# Mapping a Small Binder onto a Spider BEN Domain Protein, Round by Round

The surface at issue here is a patchwork. At one edge lies the target's first strand, Met1 to Ala4, followed by Pro5 in a loop. Next comes a helical stretch that offers Asp72, Gln75, Asn76, Arg79 and Phe80, with Glu84 a little further on. Beyond that are Glu90, Val93 and Leu94, then Ser98, Thr99 and Met103. Greasy, polar and charged side chains sit close together, so a binder has to match each of them locally.

The target is a BEN domain-containing protein from the spider Araneus ventricosus, and the chain shown may be one domain of it. The binder is a 71-residue minibinder. Every structure and every binding effect described here is computed; none has been measured.

Target sequence: MELAPGIFIKKDQWLKIASSKTMTVSRLTRNLAVSLWGSETLKGRCVTGTACRRFKKNGIEAKRALTPIKVDAVQNGLRFWLSEHQKKEEQEVLKLASTSTVMKMLSDKIMDLSKQQKNNL

Starting binder sequence: NFFSFLSEKKFFRYALLEFKELVKKLKKNGGKDKKIILDAKLAYENHSIYFKEFPSYRLNKLIKEFKKIVQ

A model of the two together, with the target as the first chain:
């Protein structure tokens, strides 16, 4: 399944995610992020260029920003799931899968993965 | 397949409607709320592929209004 131009997820992987009875917007966002980047790649990324520059300024290696077209794919996957599987109205889809909400959830996921890495040392 | 021609038009519709709401908020607060400015810039940047693919008079007017406010 193509979620954005040139960005694919396996159909069986999508069906497994979308058919879950406990799936939420936040959980789906995190699952799509892992599917499109991978957990190890996500640990090394930042959501915005400002965060990446701050790490470099503090003497830490600069992190690459999330690939914009993959971010768009996550948002499209959320909007599709909300409209076609959850049967949400257009205005509810816009509210629940807004750009700012998606960016925050991706940032929270990356932060959580980084905390797990530190705790497991 | 999520990204057929019909799906692309549907994703463009969501992108356009979100951007319209954000520009409306910018106009209402006179462009003084930094969070609304950031939200509008992110939406514009993340959806730019759809805005280039589906140009229109209404979209171009909306983009012009956005740029005038955020400079």

In the starting model, the binder's N-terminal loop lays Phe2 and Phe3 near the target's first strand. Its first helix supplies Lys10, Phe11, Arg13, Tyr14, Leu17 and Glu18, and its second supplies Leu42, Ala43, His47, Ile49 and Tyr50. Each round below makes one mutation in the best design so far, and the mutation is carried forward only if the result is predicted to be better.

Round 1. Introduced into the starting design, p.Leu6Phe is predicted to produce no net change in binding to the target, so it is not carried forward. Residue 6 sits in the binder's N-terminal loop, where Leu6 has no lasting contact with the target. The new Phe6 only grazes the target's Glu84, although the binder's neighboring Phe3 now rests against the target's Phe80. An acidic side chain gives an aromatic ring little to hold, which may be why the extra bulk earns nothing.

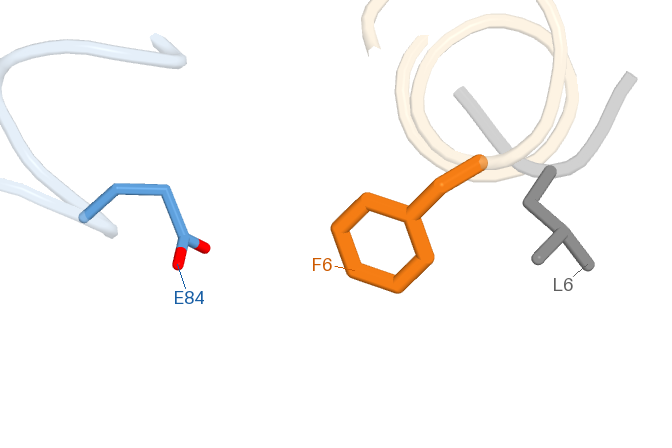
Close-up of p.Leu6Phe, with the old side chain in gray, the new one in orange and the target's Glu84 in blue. Each close-up shows one of several predicted models, with close polar atoms joined by dashes; the text counts only contacts that most of the models share.

Round 2. When p.Leu17Lys is applied, contact with the target is predicted to weaken, and the starting design remains the best so far. Leu17, on the binder's first helix, lies against the target's Glu90 and Leu94. Lys17 keeps both contacts and adds a salt bridge to Glu90. Elsewhere, the binder's His47 trades a hydrogen bond with the target's Arg79 for one with Asp72. On paper the swap looks favorable, yet the prediction goes the other way. A likely reason is that a charged side chain is a poorer partner for the greasy Leu94 than leucine is.

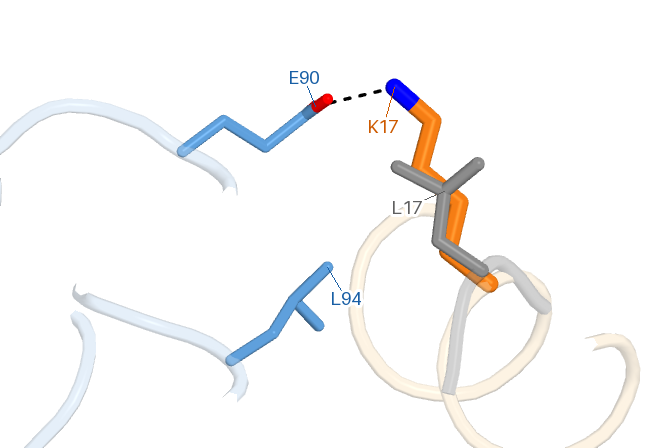
Close-up of p.Leu17Lys beside the target's Glu90 and Leu94.

Round 3. p.Glu18Ser: a far worse binder, according to the prediction, and the mutation is dropped. Glu18 is one of the busiest residues on the binder's first helix. It forms a salt bridge with the target's Arg79, lies against Ser98 and Thr99, and hydrogen-bonds to both the side chain and the backbone of Thr99. With Ser18 in its place, the model doesn't settle on a reliable arrangement, so no new contacts can be read. Serine is short and uncharged, so it probably can't replace the pairing with Arg79.

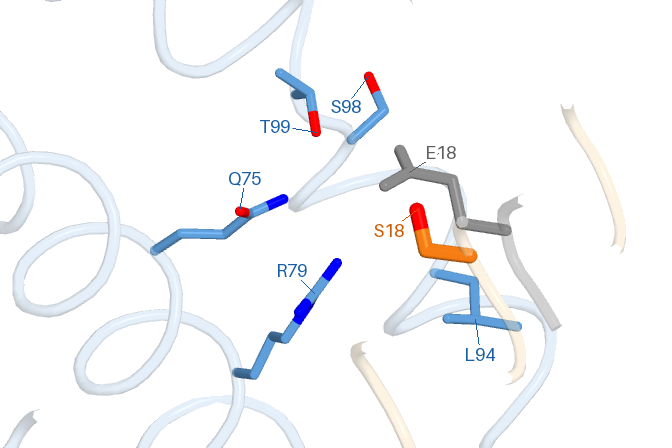
Close-up of p.Glu18Ser, with the target's Gln75, Arg79, Leu94, Ser98 and Thr99.

Round 4. p.Phe11Arg is likely, relative to the best design so far, to be strongly beneficial for binding the target, and it becomes the new best. Phe11, on the binder's first helix, rests against the target's Asn76. Arg11 keeps that contact and adds a salt bridge with the target's Glu2. The loop shifts its contacts too: the binder's Phe5 now meets the target's Met1, and Leu6 meets Asn76 and Phe80. In exchange, Tyr14 loses its contact with Glu90 and His47 its hydrogen bond to Arg79. A positive charge probably suits this spot, with acidic Glu2 in reach, better than a greasy ring beside a polar asparagine.

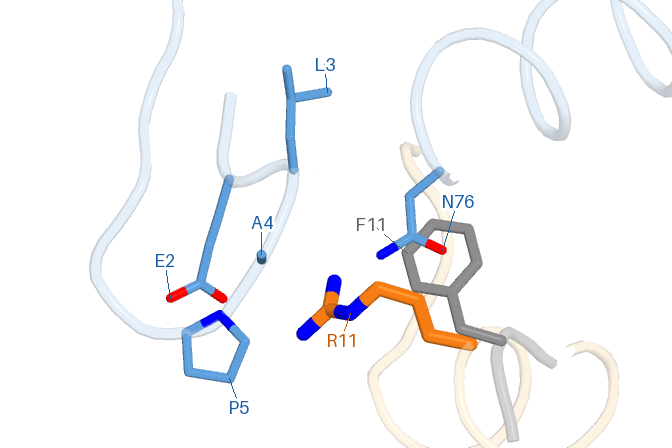
Close-up of p.Phe11Arg, with the target's Glu2, Leu3, Ala4, Pro5 and Asn76.

Round 5. Introduced into the best design so far, which now carries Arg11, p.Glu18Tyr is predicted to produce a large loss in binding to the target. It is not kept. In this background Glu18 has all its earlier contacts, plus a hydrogen bond to the target's Gln75. For Tyr18, as for Ser18, the model offers no trustworthy placement. Tyrosine is large and can form hydrogen bonds, but it lacks the negative charge that pairs with Arg79, which probably matters more here.

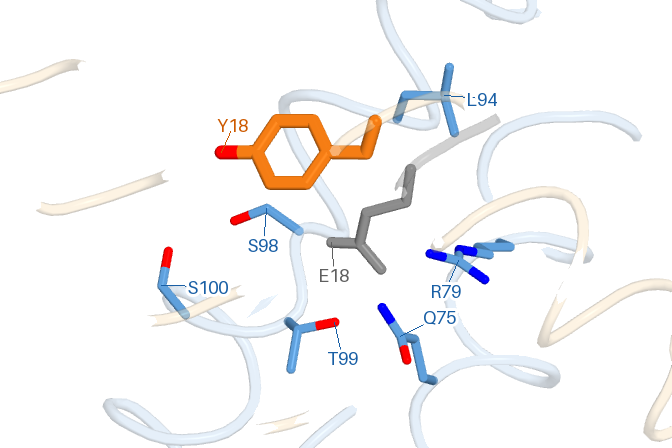
Close-up of p.Glu18Tyr, with the target's Gln75, Arg79, Leu94, Ser98, Thr99 and Ser100.

Round 6. When p.Phe5Trp is applied, contact with the target is predicted to weaken greatly, and the Arg11 design stays in place. Phe5 sits in the binder's N-terminal loop, against the target's Met1 and Glu2. Trp5 holds no lasting contact with the target at all. Both side chains are aromatic, so the difference may be one of size: the larger tryptophan seems not to fit where phenylalanine does.

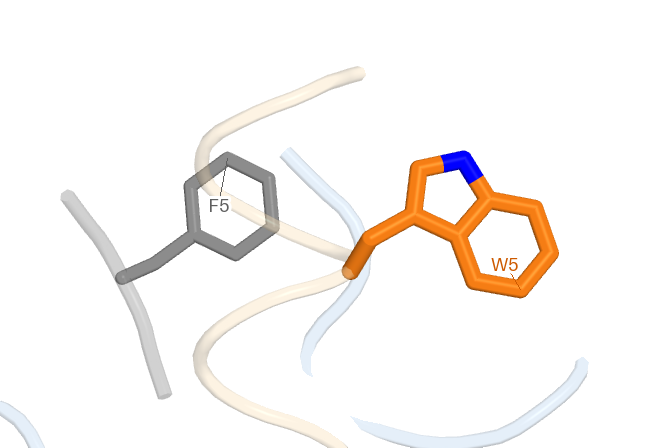
Close-up of p.Phe5Trp, with the old binder laid onto the new pose and no target residue near enough to be drawn.

Round 7. p.Tyr50Arg: a far worse binder, by prediction, and the best design so far is unchanged. Tyr50, on the binder's second helix, lies against the target's Pro5 and Asp72 and hydrogen-bonds to Asp72 and Asn76. Arg50 replaces all of this with a salt bridge to Asp72. Other contacts shift as well. The binder's Asn46 picks up Gln75 and Thr99, while Arg11 loses its salt bridge with Glu2 and Glu18 its hydrogen bond with Gln75. Gaining a charge pair probably doesn't repay the loss of an aromatic ring that also forms hydrogen bonds.

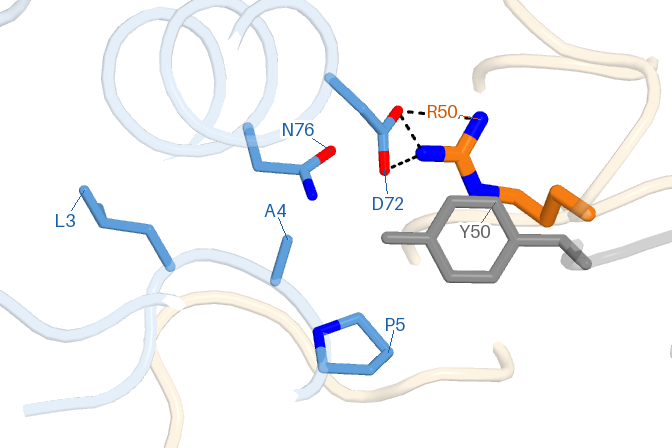
Close-up of p.Tyr50Arg, with the target's Leu3, Ala4, Pro5, Asp72 and Asn76.

Round 8. p.His47Tyr is likely, relative to the best design so far, to be strongly detrimental to binding the target, and it is set aside. His47, on the binder's second helix, hydrogen-bonds to the target's Gln75. Tyr47 keeps that bond, adds others to Arg79 and Thr99, and lies against Gln75. Its own contacts therefore don't explain the result. The losses are elsewhere: Arg11 lets go of Glu2, Ala43 of Thr99 and Asn46 of Val71. Perhaps the bulkier tyrosine disturbs its neighbors, but that is only a guess.

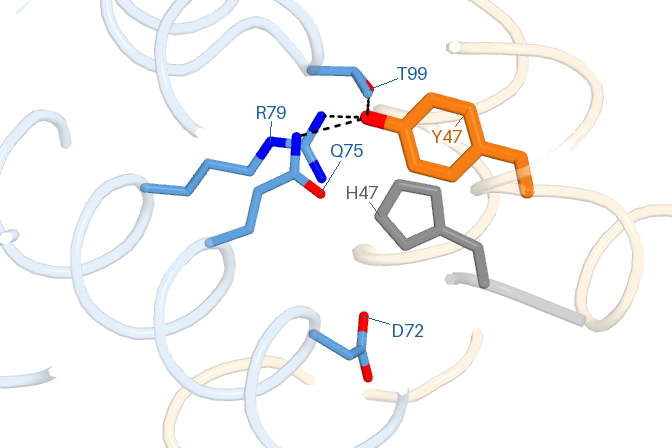
Close-up of p.His47Tyr, with the target's Asp72, Gln75, Arg79 and Thr99.

Round 9. Introduced into the best design so far, p.Glu18His is predicted to produce a large loss in binding to the target, so Glu18 stays. The contacts at stake are the same: the salt bridge to the target's Arg79, the hydrogen bonds to Gln75 and Thr99, and the packing against Ser98 and Thr99. Again the model gives no dependable position for the new side chain. Histidine is polar but carries no negative charge, so it probably can't answer the positive Arg79.

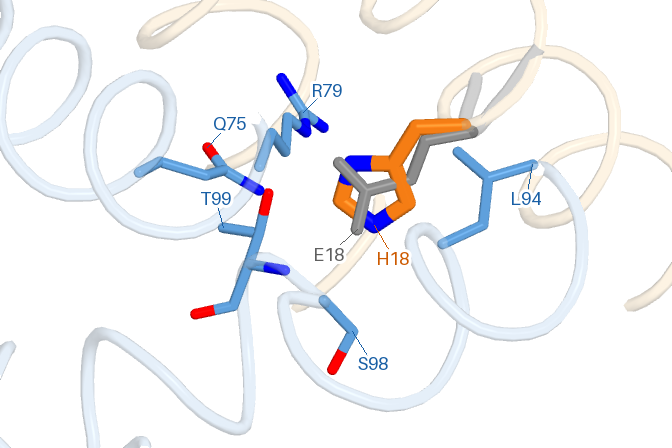
Close-up of p.Glu18His, laid onto the earlier design's pose, with the target's Gln75, Arg79, Leu94, Ser98 and Thr99.

Round 10. When p.Arg13Glu is applied, contact with the target is predicted to weaken, and the mutation goes no further. Arg13, on the binder's first helix, forms a salt bridge with the target's Glu90. Glu13 has no lasting contact. The binder's Lys10 takes up a salt bridge with Glu90 instead, while Leu6 loses its contact with Asn76. The mutation puts a negative charge near another negative charge, and the likely repulsion fits the predicted loss.

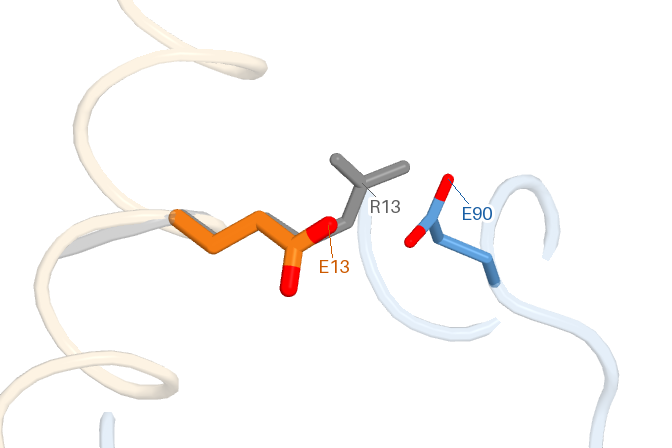
Close-up of p.Arg13Glu near the target's Glu90.

Round 11. p.Ala15Asn: a worse binder, as modeled, and alanine is retained. Ala15, on the binder's first helix, just brushes the target's Arg79. Asn15 forms a hydrogen bond with it, which would seem to be an improvement. The only recorded loss is the contact between the binder's Leu6 and the target's Asn76, so the contacts don't fully account for the result. One possibility is that this spot favors a very small side chain.

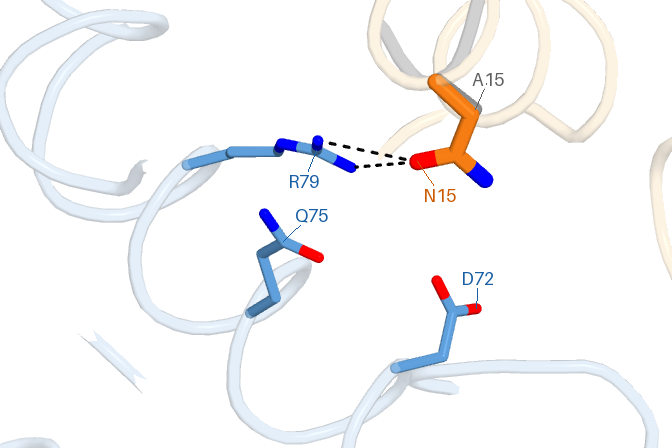
Close-up of p.Ala15Asn, with the target's Asp72, Gln75 and Arg79.

Round 12. p.Ala15Trp is likely, relative to the best design so far, to be strongly detrimental to binding the target, and it is rejected. Despite its size, Trp15 touches Arg79 no more than Ala15 does. The binder's His47 gains a hydrogen bond and packing with the target's Asp72, yet the prediction still falls sharply. The side chain is much larger and finds no new partner of its own, so bulk is the plausible problem.

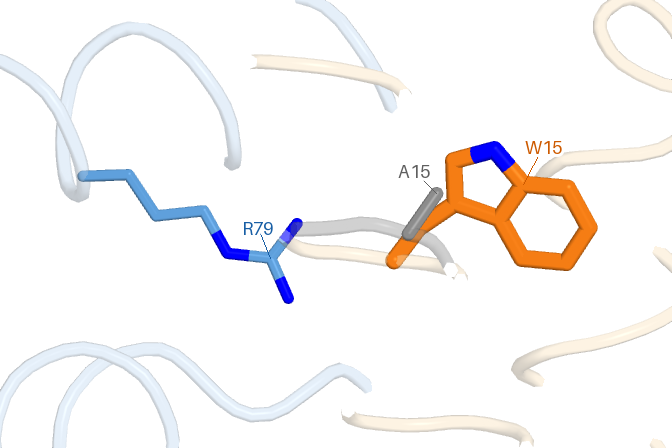
Close-up of p.Ala15Trp beside the target's Arg79.

Round 13. Introduced into the best design so far, p.Ile49Tyr is predicted to produce a gain in binding to the target, and it is carried forward alongside Arg11. Ile49, on the binder's second helix, lies against the target's Pro5 and Ile69. Tyr49 keeps Pro5 but gives up Ile69. Arg11 also loses its salt bridge with Glu2, and Tyr50 its contact with Pro5. The contact changes alone would not suggest a gain. A reasonable inference is that an aromatic ring is a better partner for proline than isoleucine is.

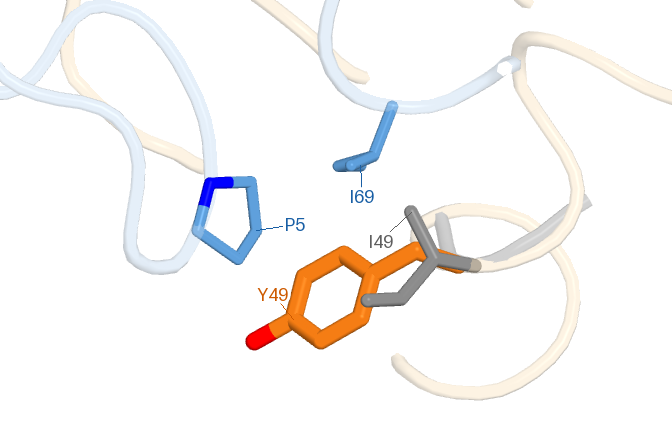
Close-up of p.Ile49Tyr, with the target's Pro5 and Ile69.

Round 14. When p.Glu18Ala is applied to the design carrying Arg11 and Tyr49, contact with the target is predicted to weaken greatly, and Glu18 is kept. Ala18 merely skims the target's Arg79 and Leu94, and the salt bridge and hydrogen bonds of Glu18 are gone. Several contacts appear elsewhere: the binder's Lys10 pairs with Glu84, Arg11 pairs with Glu2 again, and Asp39 meets Ser100. They don't appear to compensate. Alanine has neither charge nor polarity to offer Arg79, which probably explains much of the loss.

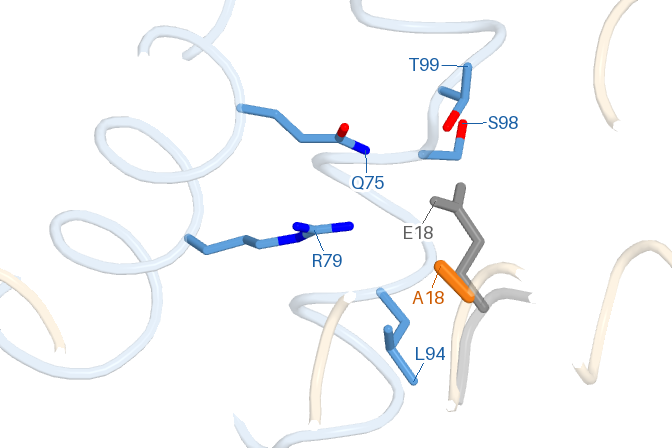
Close-up of p.Glu18Ala, with the target's Gln75, Arg79, Leu94, Ser98 and Thr99.

Round 15. p.Tyr50Arg, now tested with Tyr49 present: a far worse binder, by prediction, and it is not adopted. Tyr50 still hydrogen-bonds to the target's Asp72 and Asn76 and lies against Asp72. Arg50 again has only a salt bridge with Asp72. The binder's His47 and Tyr49 both gain hydrogen bonds to that same aspartate, and Arg11 gains one to the backbone of Leu3. As in the earlier background, a charge pair probably can't stand in for tyrosine's mix of ring and hydrogen bonds.

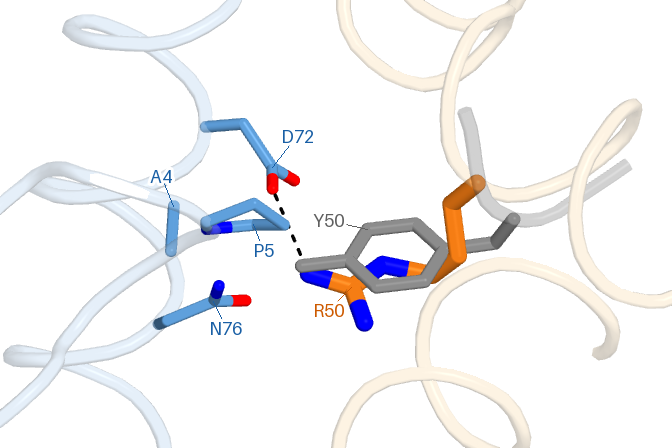
Close-up of p.Tyr50Arg in the Tyr49 background, with the target's Ala4, Pro5, Asp72 and Asn76.

Round 16. p.Glu21Gln is likely, relative to the best design so far, to be neutral for binding the target, and the design is left as it was. Glu21, on the binder's first helix, has no lasting contact with the target. Gln21 gains a hydrogen bond with the target's Gln91. A single bond between uncharged polar groups is probably too modest to shift the prediction.

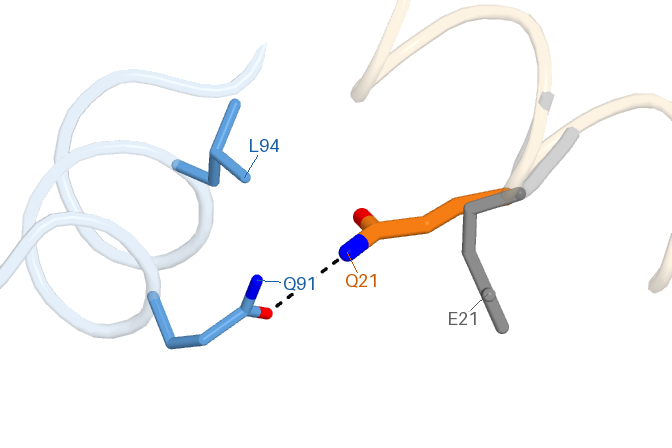
Close-up of p.Glu21Gln, with the target's Gln91 and Leu94.

Round 17. Introduced into the best design so far, p.Phe3Lys is predicted to produce no net change in binding to the target, and it is not carried forward. Phe3, in the binder's N-terminal loop, packed against the first strand in the starting model, but by now it has only a glancing contact with the target's Phe80. Lys3 forms a salt bridge with Glu84 instead. The opposite charges match, but the gain may simply offset the lost ring.

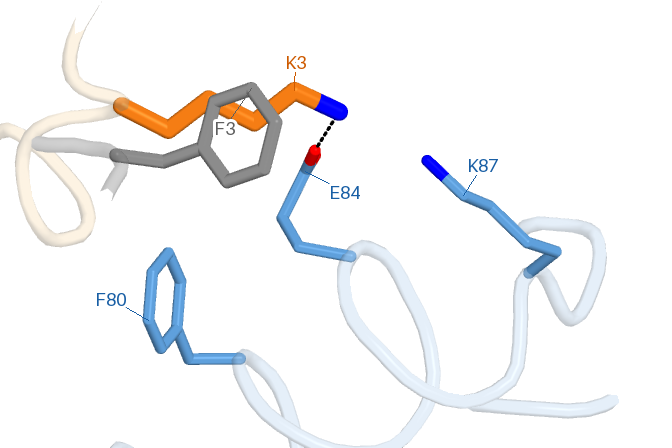
Close-up of p.Phe3Lys, with the target's Phe80, Glu84 and Lys87.

The best design overall is the one carrying p.Phe11Arg/p.Ile49Tyr, predicted to bind far better than the starting design. Its interface is modeled with confidence, though whether it binds in reality is unknown.

Final binder sequence: NFFSFLSEKKRFRYALLEFKELVKKLKKNGGKDKKIILDAKLAYENHSYYFKEFPSYRLNKLIKEFKKIVQ

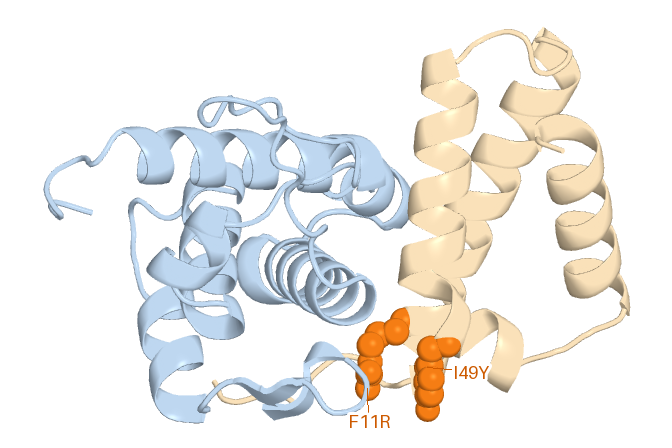
The whole final complex, with the target in pale blue, the binder in pale orange, and the side chains changed by p.Phe11Arg/p.Ile49Tyr as orange spheres.

What does this target want from a binder? Above all, the predictions favor a glutamate at binder position 18, facing the target's Arg79 and Thr99. Serine, tyrosine, histidine and alanine are all predicted to be far worse there, and none of them supplies a negative charge. On the same helix, position 13 favors a positive charge toward the target's Glu90, and position 17 favors a greasy side chain against Leu94, even though lysine there gains a salt bridge. Position 15 is best left as small as alanine.

Position 11 favors arginine over phenylalanine. Its salt bridge with Glu2 comes and goes between models, however, and is absent from the final one, so that bond can't be the whole explanation. At position 5, phenylalanine fits the target's Met1 and its surroundings where tryptophan does not.

On the second helix, position 50 favors tyrosine, which pairs a ring with hydrogen bonds to Asp72 and Asn76; arginine is predicted to be far worse in both backgrounds tested. Position 49 favors tyrosine over isoleucine beside Pro5, and position 47 favors histidine over tyrosine, for reasons the contacts leave unclear. Positions 3, 6 and 21 look tolerant of the changes tried.

The broader lesson is to avoid judging a mutation by the contacts it adds. Lys17, Tyr47, Asn15 and Arg50 all gain a bond to the target, and all are predicted to make the binder worse. What the predictions favor is keeping the side chains that already match their surroundings in charge, size and greasiness.